# A Nanobody on the Helical Face of a Proteus HTH Domain

The target is an HTH cro/C1-type domain-containing protein from Proteus, and the sequence shown may be one domain of it. Domains of this family typically bind DNA.

Target sequence: MKNKKKKIDIKIGHFIRQRRLVLGLNGKDLAEKLNLSQQQISRYERGECSFSFYTLILFLKALDEDINNYIKCFDFESYLNN

The binder is a nanobody, a single antibody domain that reaches its target mainly through three loops, CDR1 to CDR3. Residues are numbered sequentially along each chain.

Starting binder sequence: QVQLAETGGGLVQPGGARTLSCAASESNIKILFMGWYRQAPGKPRELVAEITDEGDTNYGDSLKGRFTISRDNAANTVNLQMNNLAPEDTALYYCNAEIDGPDGDQDYWGQGTQVTVSS

Modelled complex:
Amino acid sequence: MKNKKKKIDIKIGHFIRQRRLVLGLNGKDLAEKLNLSQQQISRYERGECSFSFYTLILFLKALDEDINNYIKCFDFESYLNN
Amino acid sequence: QVQLAETGGGLVQPGGARTLSCAASESNIKILFMGWYRQAPGKPRELVAEITDEGDTNYGDSLKGRFTISRDNAANTVNLQMNNLAPEDTALYYCNAEIDGPDGDQDYWGQGTQVTVSS
């Protein structure tokens, strides 16, 4: 069954990718930190996988991101209403 | 090997506009992301804009809606329309692409094109 991409997963994935690239990490580097394959990283970054809260925390920790700063920068209410 | 060719940089007066263009050297590849990052002297590289093969866009927070990214999938080209340019937009602008490959996706970077905003 083909999974329909959600706008929230796309936004989260794009943020993850943007932060990875700013840190100078390639997909393999992030995959190793998370014990995932490089292809799995790409699917998350493109919004093809839904983020559980646990998975999101693991990604943010691998990127040295403060979860509180992420919440401040991401307008969940506006995104969910679209 | 895929190469990204940037064009459109140069000197611009404040309030002016410019279009940056980036083309991939190969035509029979699946480019998952194309976009632009920039780096001003002494500052970290930051996202300007990116767009997926499905048209999903992401813009950097500091742009205030002045920039628009568009993509021609048939030509493997991305364009960045920059309006109302200000001195803080002075930076080296890098084209970035993520290309689908058999061993996972690979990131590619252009050499950068300079945009300088000064009177």

The site is mostly helical and rich in polar and charged side chains. Target Arg17, Arg20 and Arg46 supply positive charge, Glu45 supplies negative charge, and Leu21 offers a greasy patch. In the starting design, binder Phe33 in CDR1 lies against target His14, Arg17, Glu45 and Arg46. Binder Glu50 in CDR2 and Glu98 and Asp107 in CDR3 form salt bridges with target arginines, while binder Tyr37 and Trp109 cover Leu21.

Every structure and every verdict here is a prediction model's view of the interface, not a laboratory measurement. Each design is compared with the incumbent, the best design so far.

## 1. Aspartate 103 to serine

This substitution sits in CDR3. The design comes out level with the incumbent in the prediction, and the incumbent stays. Binder Asp103 only grazes target Gln38, and Ser103 does the same. With so little contact at stake, a change of charge here plausibly matters little.

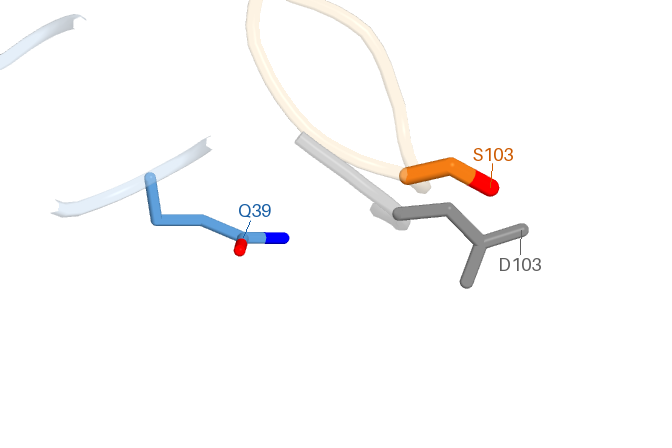
Asp103 to serine in the binder, with the old side chain gray, the new one orange and target Gln39 blue. Only one of the repeated predictions is pictured each time, with dashes for its possible hydrogen bonds; a bond that most other predictions lack is treated as absent in the text.

## 2. Asparagine 58 to leucine, alanine 97 to tyrosine

One substitution falls in CDR2, the other in CDR3. Together they give a poorer predicted binder, and the incumbent stays. Binder Asn58 had rested against target His14, and Ala97 had lightly touched Arg17. The model now finds no placement it trusts, so there are no new contacts to interpret. Larger, greasier side chains may suit this polar surface badly, but the pair cannot be separated.

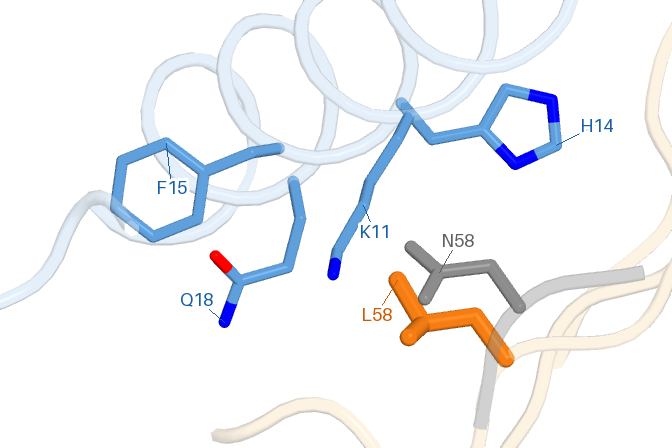
Asn58 to leucine in the binder, near target Lys11, His14, Phe15 and Gln18.

## 3. Threonine 52 to serine, glutamate 98 to asparagine

With one change in CDR2 and one in CDR3, this design matches the incumbent in the prediction and is not carried forward. Binder Glu98 had made salt bridges with target Arg17 and Arg20 and a hydrogen bond to Ser42, but it also sat close to the like-charged Glu45. Asn98 merely brushes the two arginines. Relief from the repulsion may offset the lost salt bridges. Residue 52 goes from a slight touch on His14 to no lasting contact.

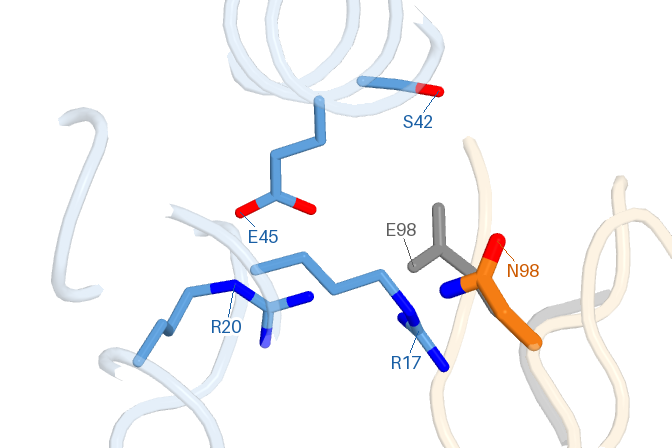
Glu98 to asparagine in the binder, near target Arg17, Arg20, Ser42 and Glu45.

## 4. Threonine 52 to valine, asparagine 96 to tyrosine

These CDR2 and CDR3 substitutions also leave the prediction about where it was, so the incumbent remains. Binder Tyr96 keeps the hydrogen bond that Asn96 made to target Arg17 and adds packing against Leu21, while Val52 settles against His14. Elsewhere, binder Glu54 loses its salt bridge with target Lys5, and Leu47 leaves Gln18. The local gains are probably paid for by these losses.

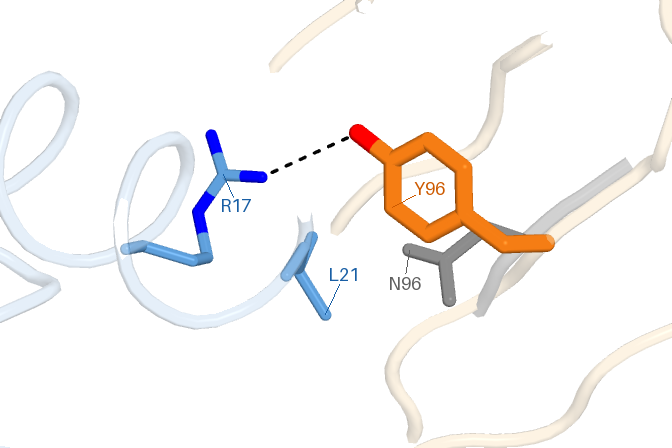
Asn96 to tyrosine in the binder, near target Arg17 and Leu21.

## 5. Phenylalanine 33 to tyrosine, asparagine 58 to methionine

The design, changed in CDR1 and CDR2, is neither a better nor a poorer predicted binder, and the incumbent stays. Binder Tyr33 still lies against target His14 and Arg17 and gains a hydrogen bond to His14, but it gives up Glu45 and Arg46. Met58 keeps His14 and reaches Gln18. Tyrosine retains the aromatic ring, which may be why the site accepts it.

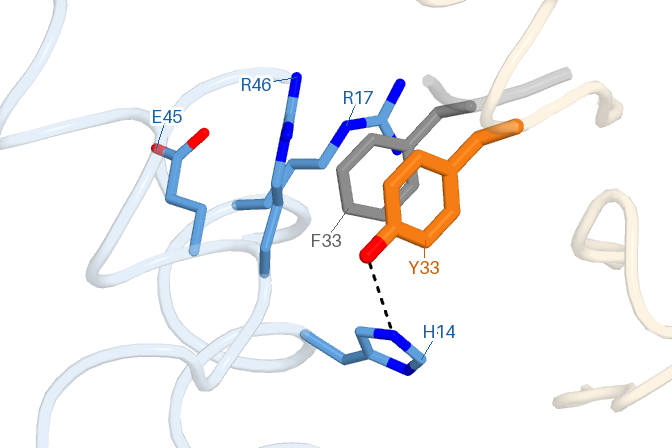
Phe33 to tyrosine in the binder, near target His14, Arg17, Glu45 and Arg46.

## 6. Phenylalanine 33 to asparagine, threonine 57 to glutamine

Again one change is in CDR1 and one in CDR2, and again the design draws level with the incumbent, which is kept. The contacts alone would suggest a setback: binder Asn33 just touches target Arg17 where Phe33 had covered four residues, and Gln57 has no lasting contact. New hydrogen bonds, from binder Glu50 to target Gln18 and from the backbone of Pro102 to Gln39, may compensate.

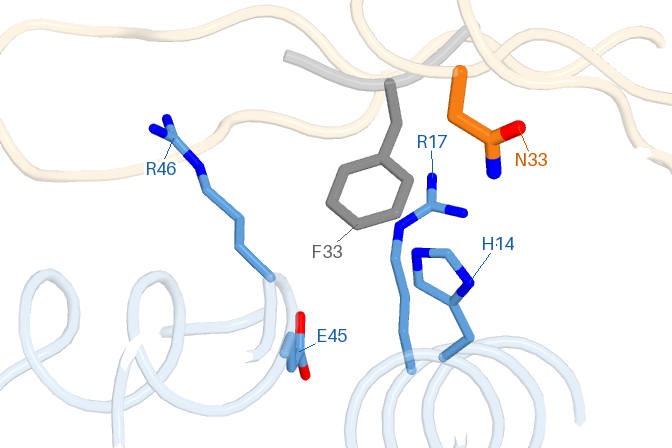
Phe33 to asparagine in the binder, near target His14, Arg17, Glu45 and Arg46.

## 7. Phenylalanine 33 to glutamate, glutamate 54 to tyrosine

This design comes out behind in the prediction, and the incumbent stays. Before the change, binder Phe33 packs across the target's helices and Glu54 in CDR2 pairs with Lys5. Afterwards the model cannot settle the complex. One substitution puts a negative charge near target Glu45 and the other removes a favorable one near Lys5; either could hurt, and this design does not say which.

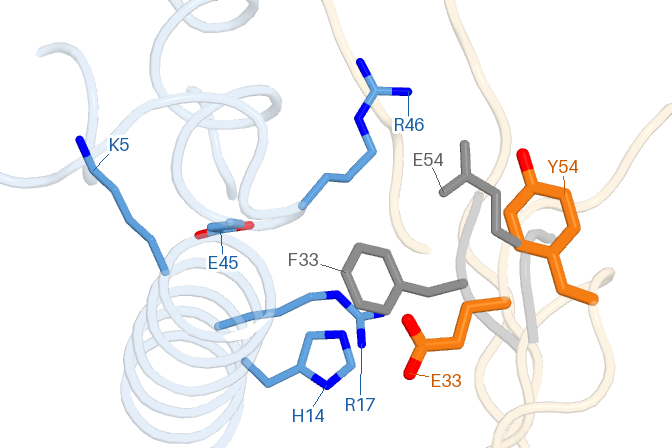
Phe33 to glutamate and Glu54 to tyrosine in the binder, near target Lys5, His14, Arg17, Glu45 and Arg46.

## 8. Phenylalanine 33 to glutamate

Made alone, this CDR1 substitution also gives a poorer predicted binder, and the incumbent stays. The complex again has no dependable predicted arrangement, so glutamate 33 is enough by itself to cause the setback. The likely reason is that a charged side chain replaces an aromatic one beside target Glu45. Arg17 and Arg46 are also near, but their positive charge evidently does not rescue it in the model.

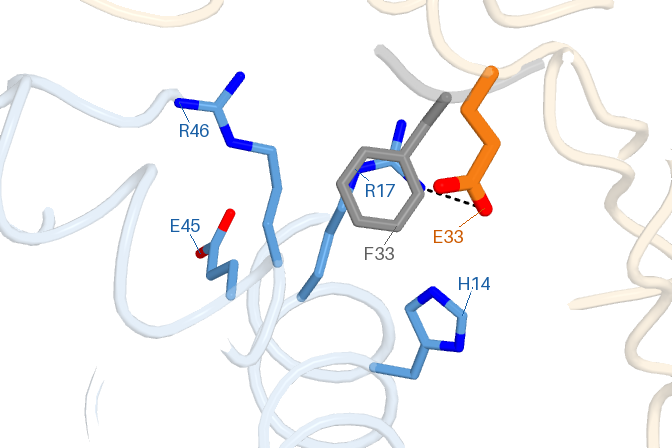
Phe33 to glutamate alone in the binder, near target His14, Arg17, Glu45 and Arg46.

## 9. Asparagine 58 to threonine

This single CDR2 substitution comes out far ahead in the prediction and becomes the new incumbent. The contacts explain it only in part. Binder Asn58 had packed on target His14, whereas Thr58 makes just a light touch on Gln18. Nearby, binder Glu50 gains a hydrogen bond to Gln18 and packs on it, yet Glu54 loses its salt bridge with Lys5. A small, polar side chain may let CDR2 sit better beside Gln18.

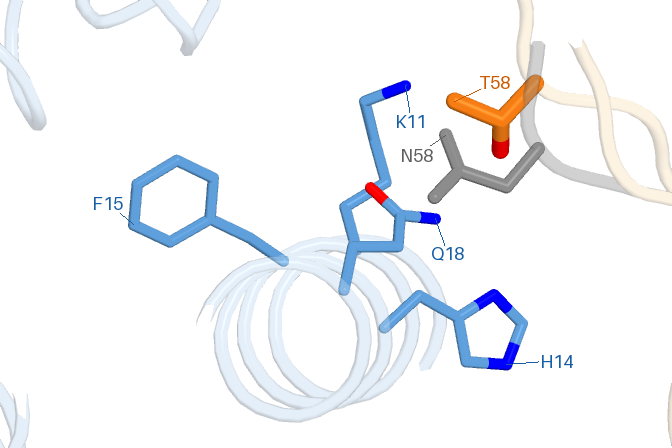
Asn58 to threonine in the binder, near target Lys11, His14, Phe15 and Gln18.

## 10. Phenylalanine 33 to tyrosine, aspartate 103 to tyrosine

Built on the Thr58 design, this pair comes out behind in the prediction, and the incumbent stays. Binder Tyr33 again keeps target His14 and Arg17 and adds a hydrogen bond to His14. Tyr103 in CDR3 grazes Gln38 and Gln39, just as Asp103 did. The one recorded loss is binder Glu50's packing on Gln18, which hardly accounts for the result.

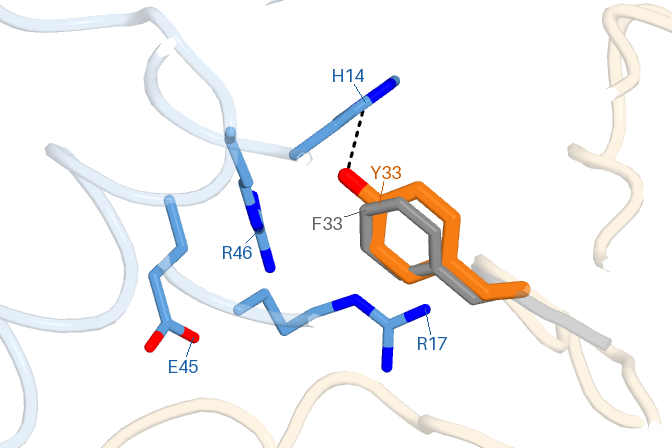
Phe33 to tyrosine in the binder, near target His14, Arg17, Glu45 and Arg46.

## 11. Aspartate 103 to tyrosine, glutamine 106 to asparagine

Both substitutions are in CDR3, and the design is a poorer predicted binder than the incumbent, which stays. Neither residue had more than a slight contact with target Gln38, and neither gains one. The larger cost is nearby: the backbones of binder Pro102 and Asp105 lose their hydrogen bonds to target Gln39, Gln38 and Ser42. Changing the size of these side chains may disturb the loop, though the two effects cannot be told apart.

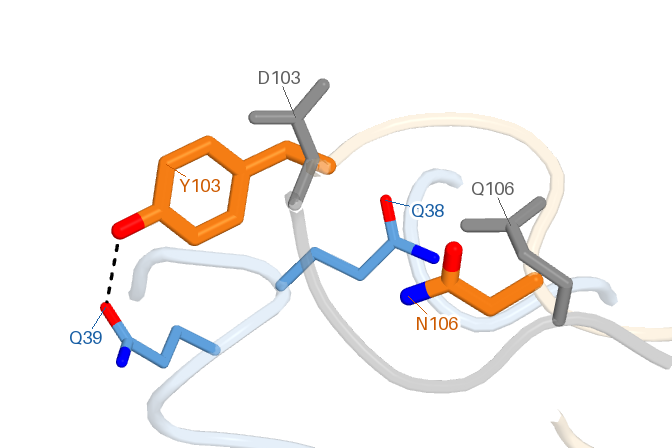
Asp103 to tyrosine and Gln106 to asparagine in the binder, near target Gln38 and Gln39.

## 12. Glycine 104 to isoleucine, aspartate 107 to leucine

This second CDR3 pair also falls behind in the prediction, leaving the incumbent in place. Binder Asp107 had a salt bridge with target Arg20 and packed on Leu21; Leu107 keeps Leu21 and reaches Asn26 but cannot pair with an arginine. The backbone hydrogen bonds of binder Asp105 disappear too. Lost charge pairing is a plausible cause, with the bulk added at glycine 104 a possible second.

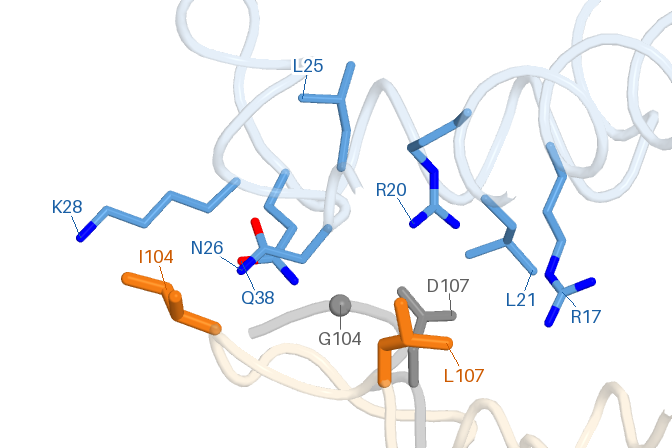
Asp107 to leucine and Gly104 to isoleucine in the binder, near target Arg17, Arg20, Leu21, Leu25, Asn26, Lys28 and Gln38.

## 13. Threonine 58 to asparagine, glycine 104 to aspartate

Here position 58 returns to its starting residue while CDR3 gains a charge. The design is a poorer predicted binder, and the incumbent stays. Binder Asp104 does form a salt bridge with target Lys28, and Asn58 packs on His14 once more. However, binder Glu50 loses its contacts with Gln18. The new salt bridge evidently does not make up for the rest, and the loss of Thr58 may contribute.

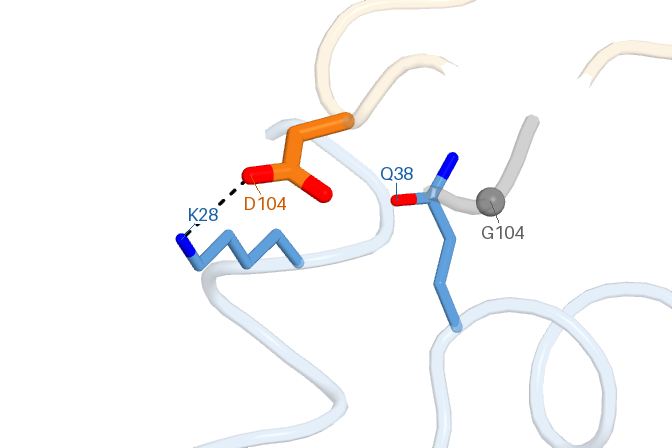
Gly104 to aspartate in the binder, with the old binder laid onto the new pose, near target Lys28 and Gln38.

## 14. Leucine 32 to tyrosine, aspartate 56 to tyrosine

With tyrosines added in CDR1 and CDR2, this design comes out ahead in the prediction and becomes the incumbent. Binder Leu32 had only skimmed target Arg46, and Asp56 had no lasting contact. Tyr32 now packs on Arg46 and Tyr56 on Ile10. Broad aromatic rings probably cover this surface better, though the share owed to each is unknown.

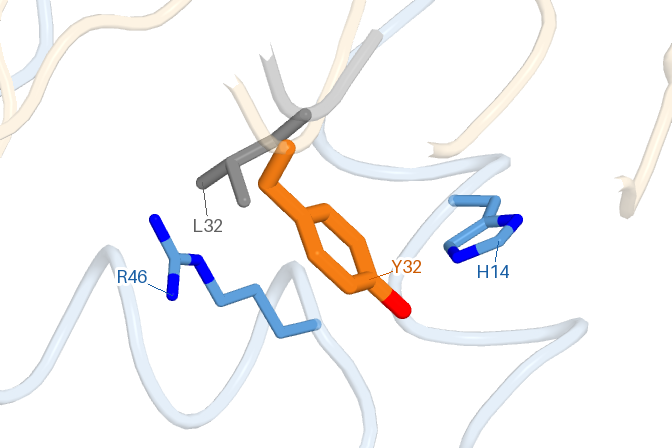
Leu32 to tyrosine in the binder, near target His14 and Arg46.

## 15. Threonine 52 to serine, glutamate 98 to asparagine

The pair from the third design returns, now on a changed background, and gives a better predicted binder. It is carried forward. Binder Glu98 had salt bridges with target Arg17 and Arg46 but lay near Glu45; Asn98 packs on Arg17 without that repulsion. Ser52 touches His14 as lightly as Thr52 did, and binder Tyr56 now reaches His14 as well. Removing the like charge may help, but the earlier level result shows that the benefit depends on context.

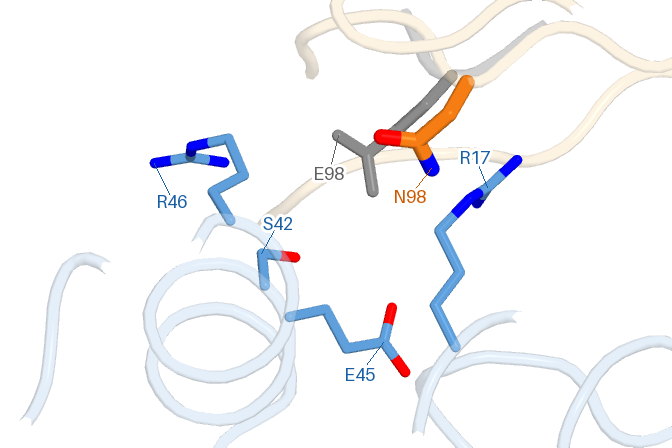
Glu98 to asparagine in the binder, near target Arg17, Ser42, Glu45 and Arg46.

## 16. Tyrosine 56 to threonine, asparagine 96 to arginine

This design comes out far behind in the prediction, and the incumbent stays. Binder Tyr56 had packed on target Ile10 and His14, and Asn96 had held a hydrogen bond to Arg17. The model now offers no trustworthy pose. Arginine 96 brings positive charge to a site already rich in arginine, a likely source of repulsion, while the loss of the Tyr56 ring may add to the damage.

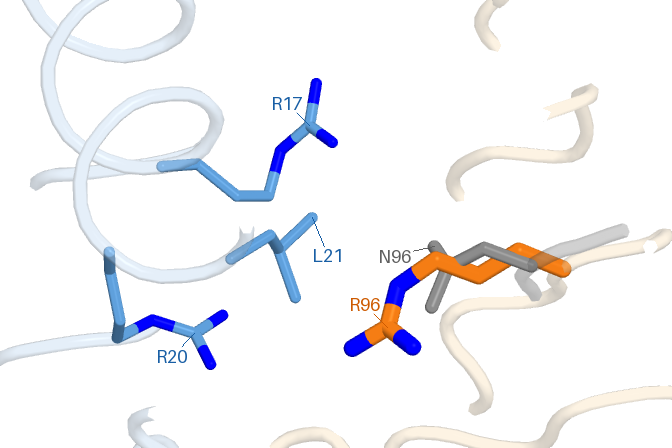
Asn96 to arginine in the binder, near target Arg17, Arg20 and Leu21.

## The overall best

The best design is the incumbent from the fifteenth comparison, predicted to be far better than the start. It carries Tyr32, Ser52, Tyr56, Thr58 and Asn98.

Final binder sequence: QVQLAETGGGLVQPGGARTLSCAASESNIKIYFMGWYRQAPGKPRELVAEISDEGYTTYGDSLKGRFTISRDNAANTVNLQMNNLAPEDTALYYCNANIDGPDGDQDYWGQGTQVTVSS

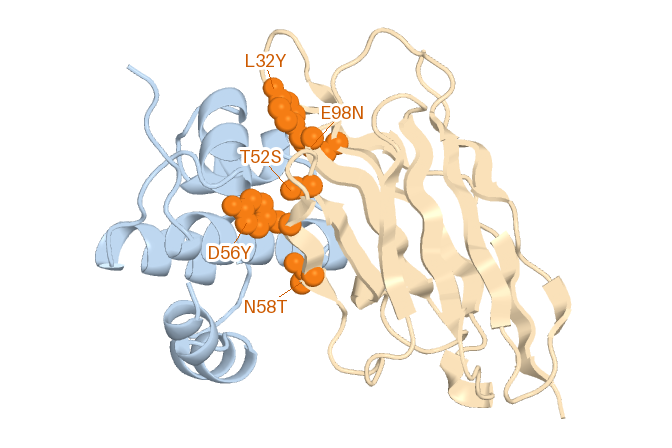
The whole final complex, with the target pale blue, the binder pale orange and the side chains that differ from the start shown as orange spheres.

## What this target wants from a binder

The predictions favor aromatic cover over the helices. At position 33, phenylalanine is the safest choice: tyrosine and asparagine can hold level in some combinations, but glutamate fails even alone. Tyrosines at 32 and 56 are favored as a pair, resting on target Arg46 and on Ile10 and His14.

Position 58 gives the clearest single lesson: threonine, small and polar, is strongly favored over asparagine, and in the final design it hydrogen-bonds to target Gln18.

Target Arg17 and Arg20 call for well-placed negative charge, supplied by binder Glu50 and Asp107. More charge is not always better, since asparagine at 98, close to target Glu45, matches or beats glutamate when paired with serine 52. At 96, a neutral side chain that hydrogen-bonds to Arg17 is the sensible choice; arginine there appears risky, though it was tried only alongside another change.

In CDR3, the backbone of Asp105 holds target Gln38 and Ser42. The predictions advise against tyrosine at 103 and against side chains added at glycine 104, with the caution that each was tested only in combination.